# Reading a nanobody interface with Kurthia YmcA, swap by swap

The target is the cell fate regulator YmcA from Kurthia: MPERFSNEDIKRKAQQIAAQIEQSEEVAFFKRAEAQLNNNKKVQKKIAEIKLLQKQAVNLQHYGKYAAQHEVEAKIDALQQEIDDMPIVDQFKGVHKDVNELLQLVAKTMADHLEK

The starting nanobody is: EVQLVESGGGLVQPGRSLTLSCAASGWTIRGTVMTWYRQAPGKQRELVAFIDSFRTNLADSVKGRFTISRDNAKNSIYLQMNSLRPEDTALYYCAAGDALSGRRPDHADYWGQGTQVTVSS

Modelled complex:
Amino acid sequence: MPERFSNEDIKRKAQQIAAQIEQSEEVAFFKRAEAQLNNNKKVQKKIAEIKLLQKQAVNLQHYGKYAAQHEVEAKIDALQQEIDDMPIVDQFKGVHKDVNELLQLVAKTMADHLEK
Amino acid sequence: EVQLVESGGGLVQPGRSLTLSCAASGWTIRGTVMTWYRQAPGKQRELVAFIDSFRTNLADSVKGRFTISRDNAKNSIYLQMNSLRPEDTALYYCAAGDALSGRRPDHADYWGQGTQVTVSS
């Protein structure tokens, strides 16, 4: 059967839903928190250091340097603990929803409908 | 080359159990937050659980029924799913990211293709 709603009805409803989602306190909280994490130089530096150590660990394993590999892995574990213990990171424990994916799904559904 | 490969999915009756595994290759899971996501048709992607070297976290909808674990020697993580319900039916996939994965929406560097879990009588 053809669709029972006009393109304008569906577009209007999708815009209303997107606006309500963007205005929710939950979304505003995640947006502010994400900006703080992205601008936190200490967090980003530690993440970059972990990535370098991960690359070293893979190389050491490849060359059979297992004792050195384990030492590098211990450094990785310590840095991960330091990040997990930071107050700004602790504020975001227990993420239950993927707000960005919800907004992208709404936009994709609306675009797919209008394209037809 | 980094790959994440899930396995262990299938069709099971309600109340039964399954164990999912996610094997990583080309990357060490040390220093990585590994996350299980699930997505049912027509629904939004849902974070199920994440694990790093020291901590685990489970979504409220699966607490008490699911457990996440890690085996660094096998470079793998596992999701033990007990007391399965029809609403657990979904494509389950693992993701790997930095120490902030599981704390921010859609924050992962690598994604697996997923393994289907269907709970039906």

The site is helical, with a hydrophobic patch (target Leu37, Ile47, Ile83, Val89 and Phe92) among polar residues such as Glu34, Gln54, Glu73 and Gln80. The nanobody meets it through its binding loops, CDR1, CDR2 and CDR3. Numbering runs sequentially along each chain, not by an antibody scheme. All structures and binding effects here come from computation, not experiment.

Each step makes a swap in the parent, the best design so far.

## Step 1: Pro105 to Ala

Alanine at CDR3 position 105 leaves the ranking about level. Proline rests against target Asn100, while alanine has no lasting contact, suggesting that this touch matters little. Proline stays.

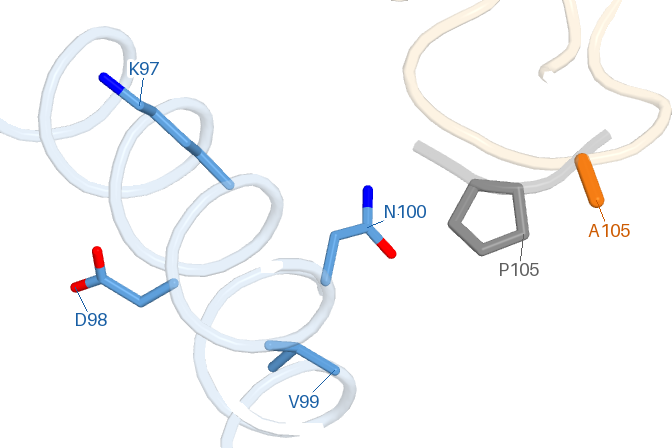
Pro105 to Ala near target Asn100, with the old side chain gray, the new one orange and target residues blue. Here and below, any dashes link polar atoms that lie close in one sampled model; the text goes by what most predictions agree on, which may be fewer bonds.

## Step 2: Leu100 to Ile

With isoleucine at CDR3 position 100, the design ranks far higher and becomes the parent. Leucine lies against target Leu37, Val43 and Ile47; isoleucine keeps Leu37 and Ile47 but exchanges Val43 for Glu34 and Asn38.

The side chains are equal in size, so branching nearer the backbone may fit this patch better. Other contacts also rearrange: binder Phe50 meets target His96, and binder Thr32 loses its hydrogen bond to target Gln54.

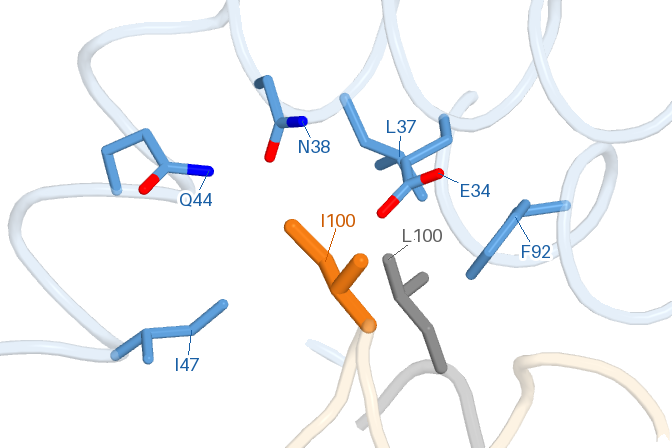
Leu100 to Ile near target Leu37 and Ile47, with the old binder laid onto the new pose.

## Step 3: Phe54 to Gly

Glycine at CDR2 position 54 is predicted to strengthen binding and is carried forward. The ring's contact with target Gln81 disappears, but neighboring binder Ser53 now hydrogen-bonds to that glutamine. Removing bulk may let a polar partner approach a polar surface.

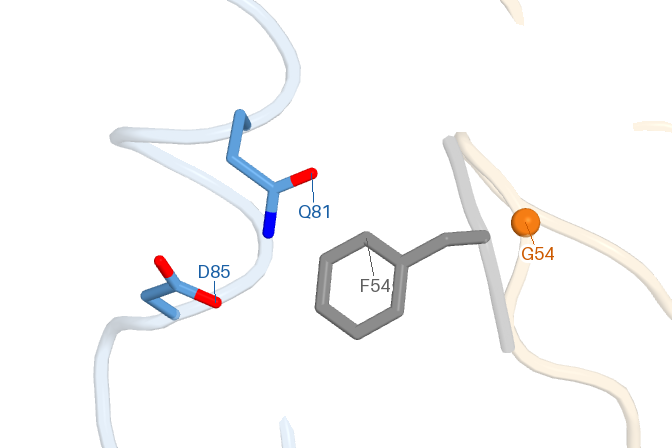
Phe54 to Gly near target Gln81 and Asp85.

## Step 4: Asn57 to Tyr

Tyrosine at CDR2 position 57 makes no clear predicted difference, so the parent stands. Asparagine grazes target Lys93, whereas tyrosine leans on Lys97. A fuller contact need not bring a benefit.

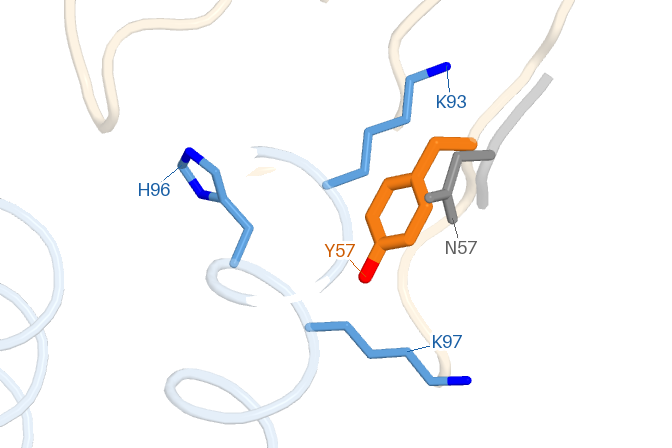
Asn57 to Tyr near target Lys93 and Lys97.

## Step 5: Ile100 to Trp

Tryptophan at position 100 ranks lower and is dropped. It keeps target Ile47 and reaches Phe92 but loses Glu34 and Leu37. The broad, flat ring probably cannot sit where isoleucine does.

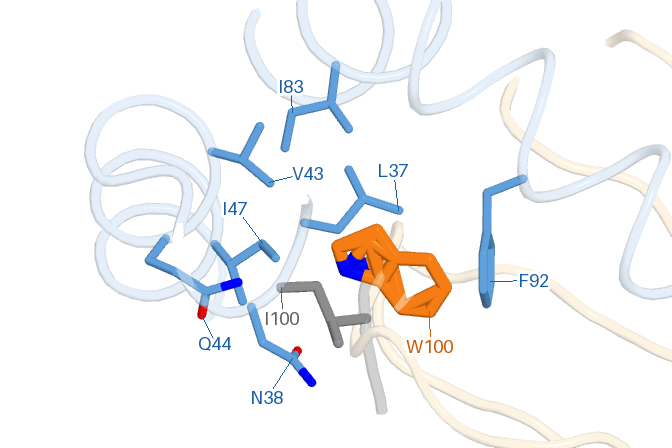
Ile100 to Trp among target Leu37, Ile47 and Phe92.

## Step 6: Ala59 to Thr

Threonine at CDR2 position 59 comes out about even, and alanine stays. Neither engages the target steadily. Binder Arg104 loses its salt bridge to target Glu34 without evident cost.

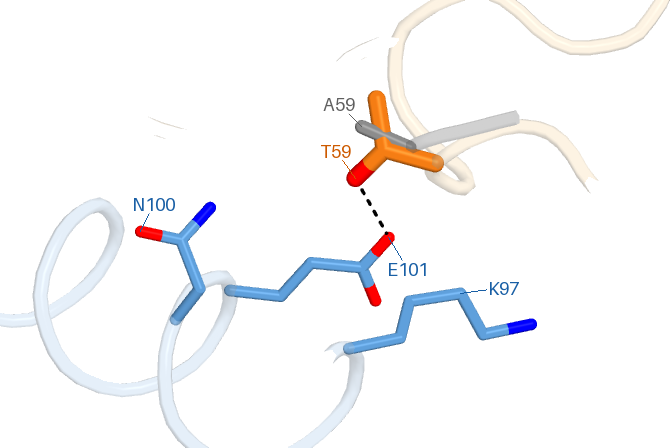
Ala59 to Thr near target Lys97, Asn100 and Glu101.

## Step 7: Gly26 to Asn

Predicted binding is much the same with asparagine at CDR1 position 26. Glycine has no stable contact, and asparagine only brushes target Val58 and His62, probably too lightly to matter. The parent keeps glycine.

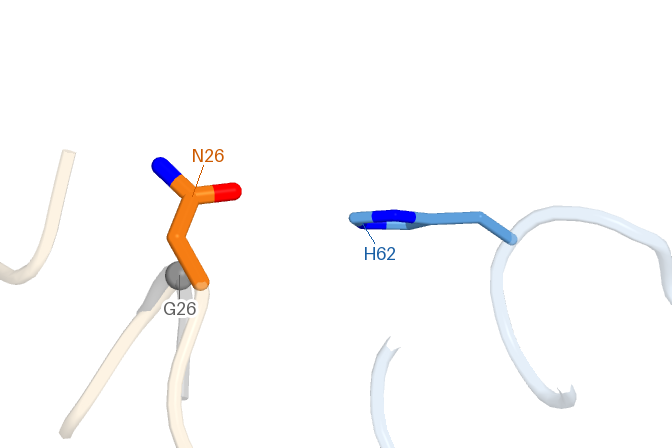
Gly26 to Asn near target His62.

## Step 8: Arg103 to Leu

Leucine at CDR3 position 103 ranks alongside the parent and is not adopted. Arginine forms a salt bridge with target Asp84 and touches Val89 and Phe92. Leucine sits against target Phe92, Lys93 and His96, with a backbone hydrogen bond to His96. These gains and losses, with others in CDR1 and CDR2, may cancel.

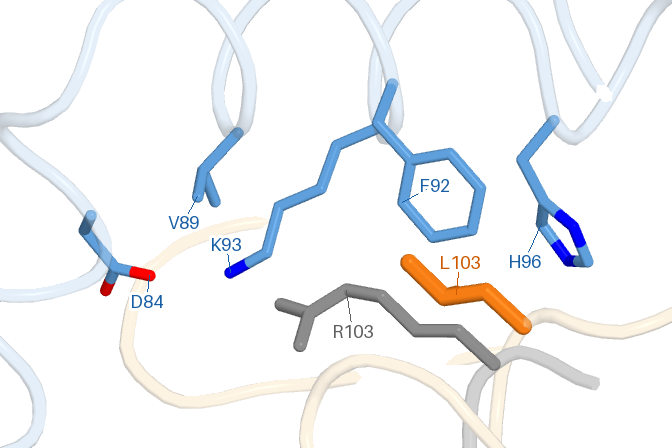
Arg103 to Leu near target Asp84, Phe92 and His96.

## Step 9: Arg104 to Ser

Serine at CDR3 position 104 comes out ahead in the prediction, giving a new parent. Arginine touches target Phe30 and pairs with Glu34; serine hydrogen-bonds to Glu34 through both backbone and side chain.

The pose shifts. Binder Thr28 and Thr32 gain hydrogen bonds to target Gln54, while binder Ala99 replaces Gly31 and Thr32 as backbone partner of target Gln80. Binder Arg103 now pairs with target Glu34. The smaller residue may help by letting the loops settle differently.

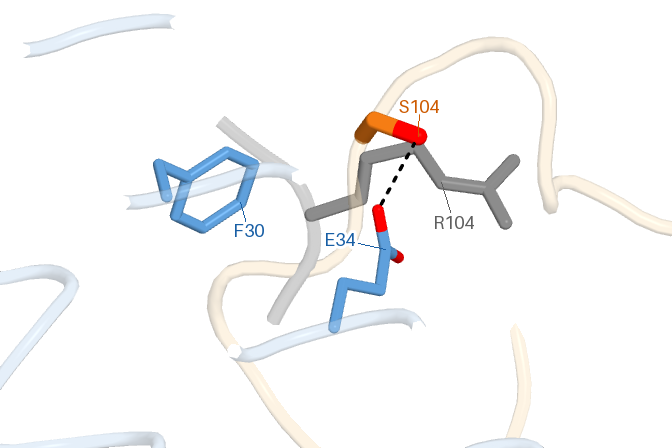
Arg104 to Ser near target Phe30 and Glu34.

## Step 10: Ala99 to His

Histidine at CDR3 position 99 is predicted to weaken binding, so alanine remains. Alanine bonds to target Gln80 through its backbone; histidine hydrogen-bonds to Gln80 and Asp84 and presses against Ile83. These richer contacts do not explain the decline.

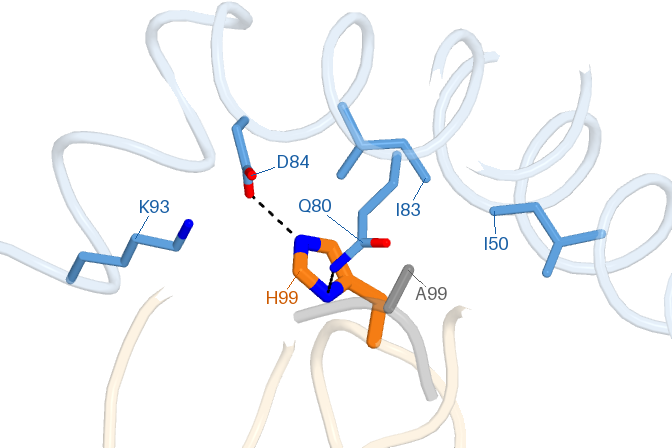
Ala99 to His near target Gln80, Ile83 and Asp84.

## Step 11: Trp27 to Phe

The ranking hardly moves with phenylalanine at CDR1 position 27. Both rings rest on target Gln54, so either aromatic seems adequate. Tryptophan is retained.

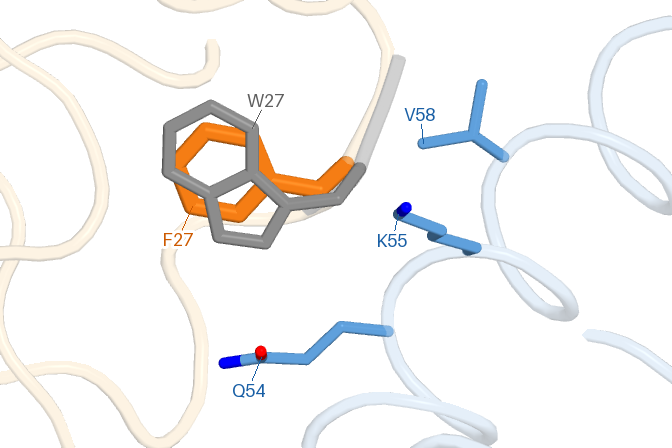
Trp27 to Phe near target Gln54, Lys55 and Val58.

## Step 12: Asp98 to Leu

With leucine at CDR3 position 98, the nanobody is predicted to bind far more weakly, and the parent stands. Both residues touch target Ile47, but binder Ile100 now loses that contact, and binder Ser104 loses a hydrogen bond to target Glu34. Aspartate may support the loop shape that positions these residues.

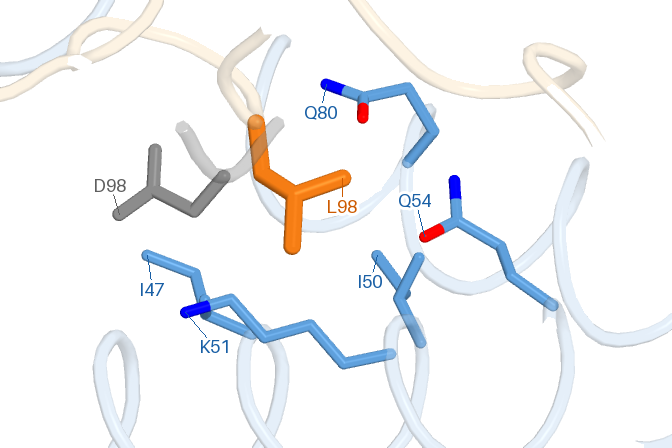
Asp98 to Leu near target Ile47 and Lys51.

## Step 13: Ile100 to Phe

Phenylalanine at position 100 ranks far lower and is discarded. In this parent, isoleucine spans target Leu37, Ile47, Ile83, Val89 and Phe92. Phenylalanine adds Val43 but loses Ile83 and Val89. The pose moves, breaking backbone hydrogen bonds from binder Ala99 to target Gln80 and binder Ser104 to target Glu34. As with tryptophan, a ring seems a poor fit.

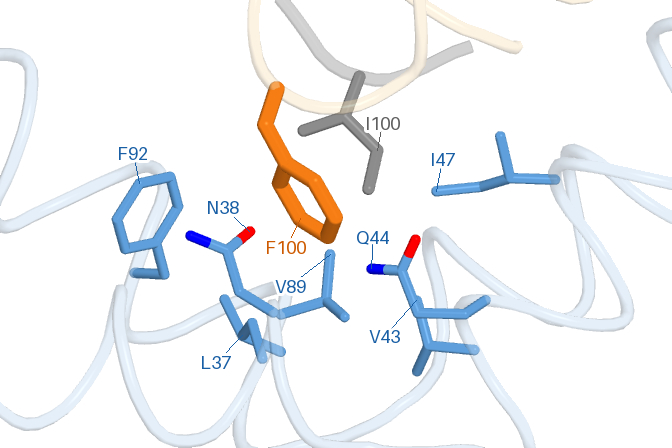
Ile100 to Phe among target Leu37, Ile47, Val89 and Phe92.

## Step 14: Gly102 to Ser

Serine at CDR3 position 102 comes out behind in the prediction, so glycine stays. Glycine skims target Phe30, Phe92 and His96. Serine hydrogen-bonds to His96, but binder Arg103 leaves target Leu37 and binder Ser104 loses a bond to target Glu34. Glycine's flexibility may be worth more than the new bond.

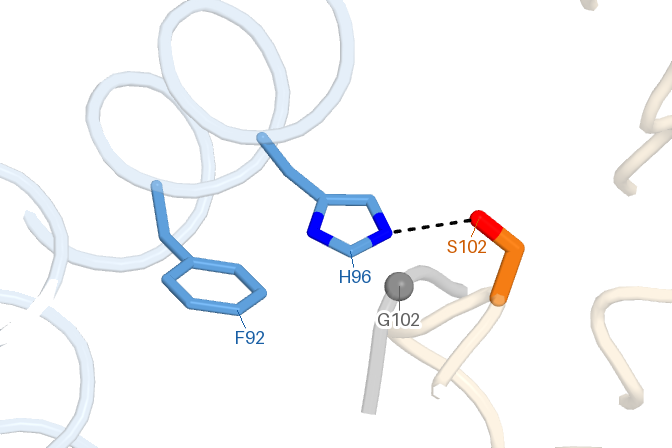
Gly102 to Ser near target Phe92 and His96.

## Step 15: Ser101 to Trp

Weaker binding is predicted for tryptophan at CDR3 position 101, and the swap is set aside. Serine lightly touches target Phe92 and Lys93; tryptophan lies against Lys93 and His96. The contacts offer no clear reason for the loss.

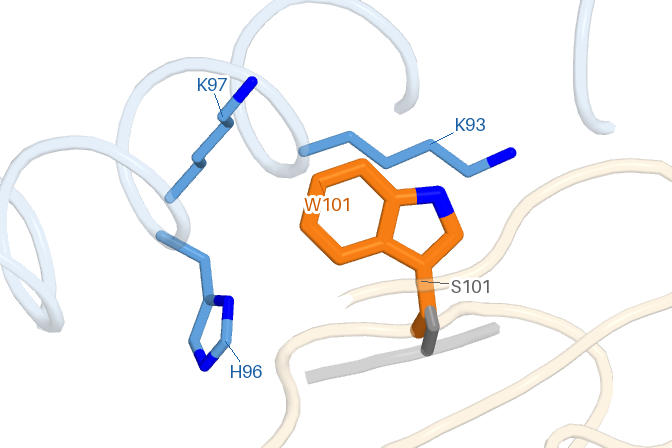
Ser101 to Trp near target Lys93 and His96.

## Step 16: Arg30 to Ser

Serine at CDR1 position 30 ranks lower, leaving arginine in place. The backbone hydrogen bond to target Gln54 survives, but the salt bridges to Glu73 and Asp77 vanish. This acidic patch probably favors a long, positive side chain.

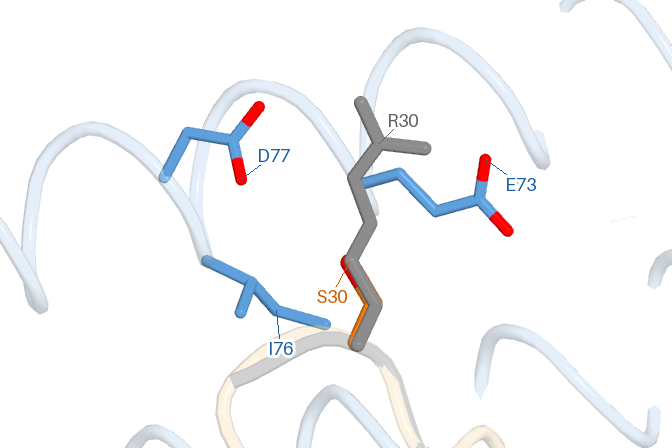
Arg30 to Ser near target Glu73 and Asp77.

## Step 17: Asp98 to Phe

Phenylalanine at position 98 falls far behind in the prediction and is not kept. Like aspartate, it touches target Ile47, yet binder Ile100 again loses contact with that residue. The shared pattern suggests that both hydrophobic replacements disturb how CDR3 sits.

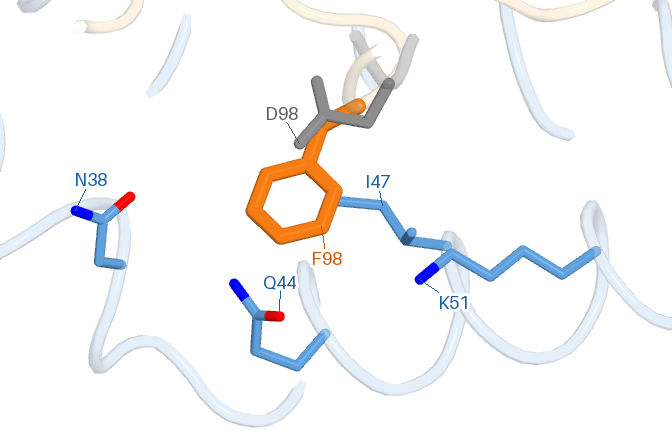
Asp98 to Phe near target Ile47 and Lys51.

## The resulting design

The best design carries Leu100 to Ile, Phe54 to Gly and Arg104 to Ser. It ranks far higher than the start, and its interface is predicted with confidence.

Its sequence is: EVQLVESGGGLVQPGRSLTLSCAASGWTIRGTVMTWYRQAPGKQRELVAFIDSGRTNLADSVKGRFTISRDNAKNSIYLQMNSLRPEDTALYYCAAGDAISGRSPDHADYWGQGTQVTVSS

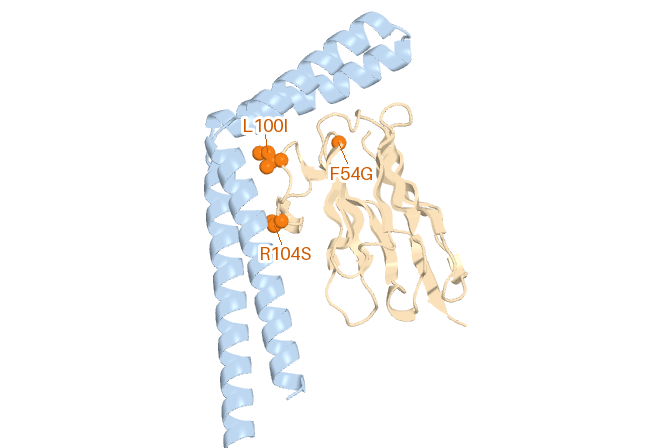
The final complex, with the target pale blue, the binder pale orange and side chains that differ from the start as orange spheres.

## What this target wants from a binder

The predictions favor a compact hydrophobic anchor surrounded by polar contacts. At binder position 100, isoleucine suits the target's hydrophobic patch best of the residues tried. They also favor aspartate at 98, a small hydrogen-bonding serine at 104 facing target Glu34, and glycine over phenylalanine at 54.

Binder Arg30 supplies positive charge to target Glu73 and Asp77, while Thr28, Thr32 and an aromatic at 27 gather around target Gln54. The modelled salt bridge from binder Asp109 to target Lys51 is present at both start and finish, but untested.

The predictions disfavor aromatic rings at binder position 100, large hydrophobic residues at 98, and the larger replacements tried at Ala99, Ser101 and Gly102. A swap that adds contacts of its own can still rank lower, so check what it costs the rest of the loop.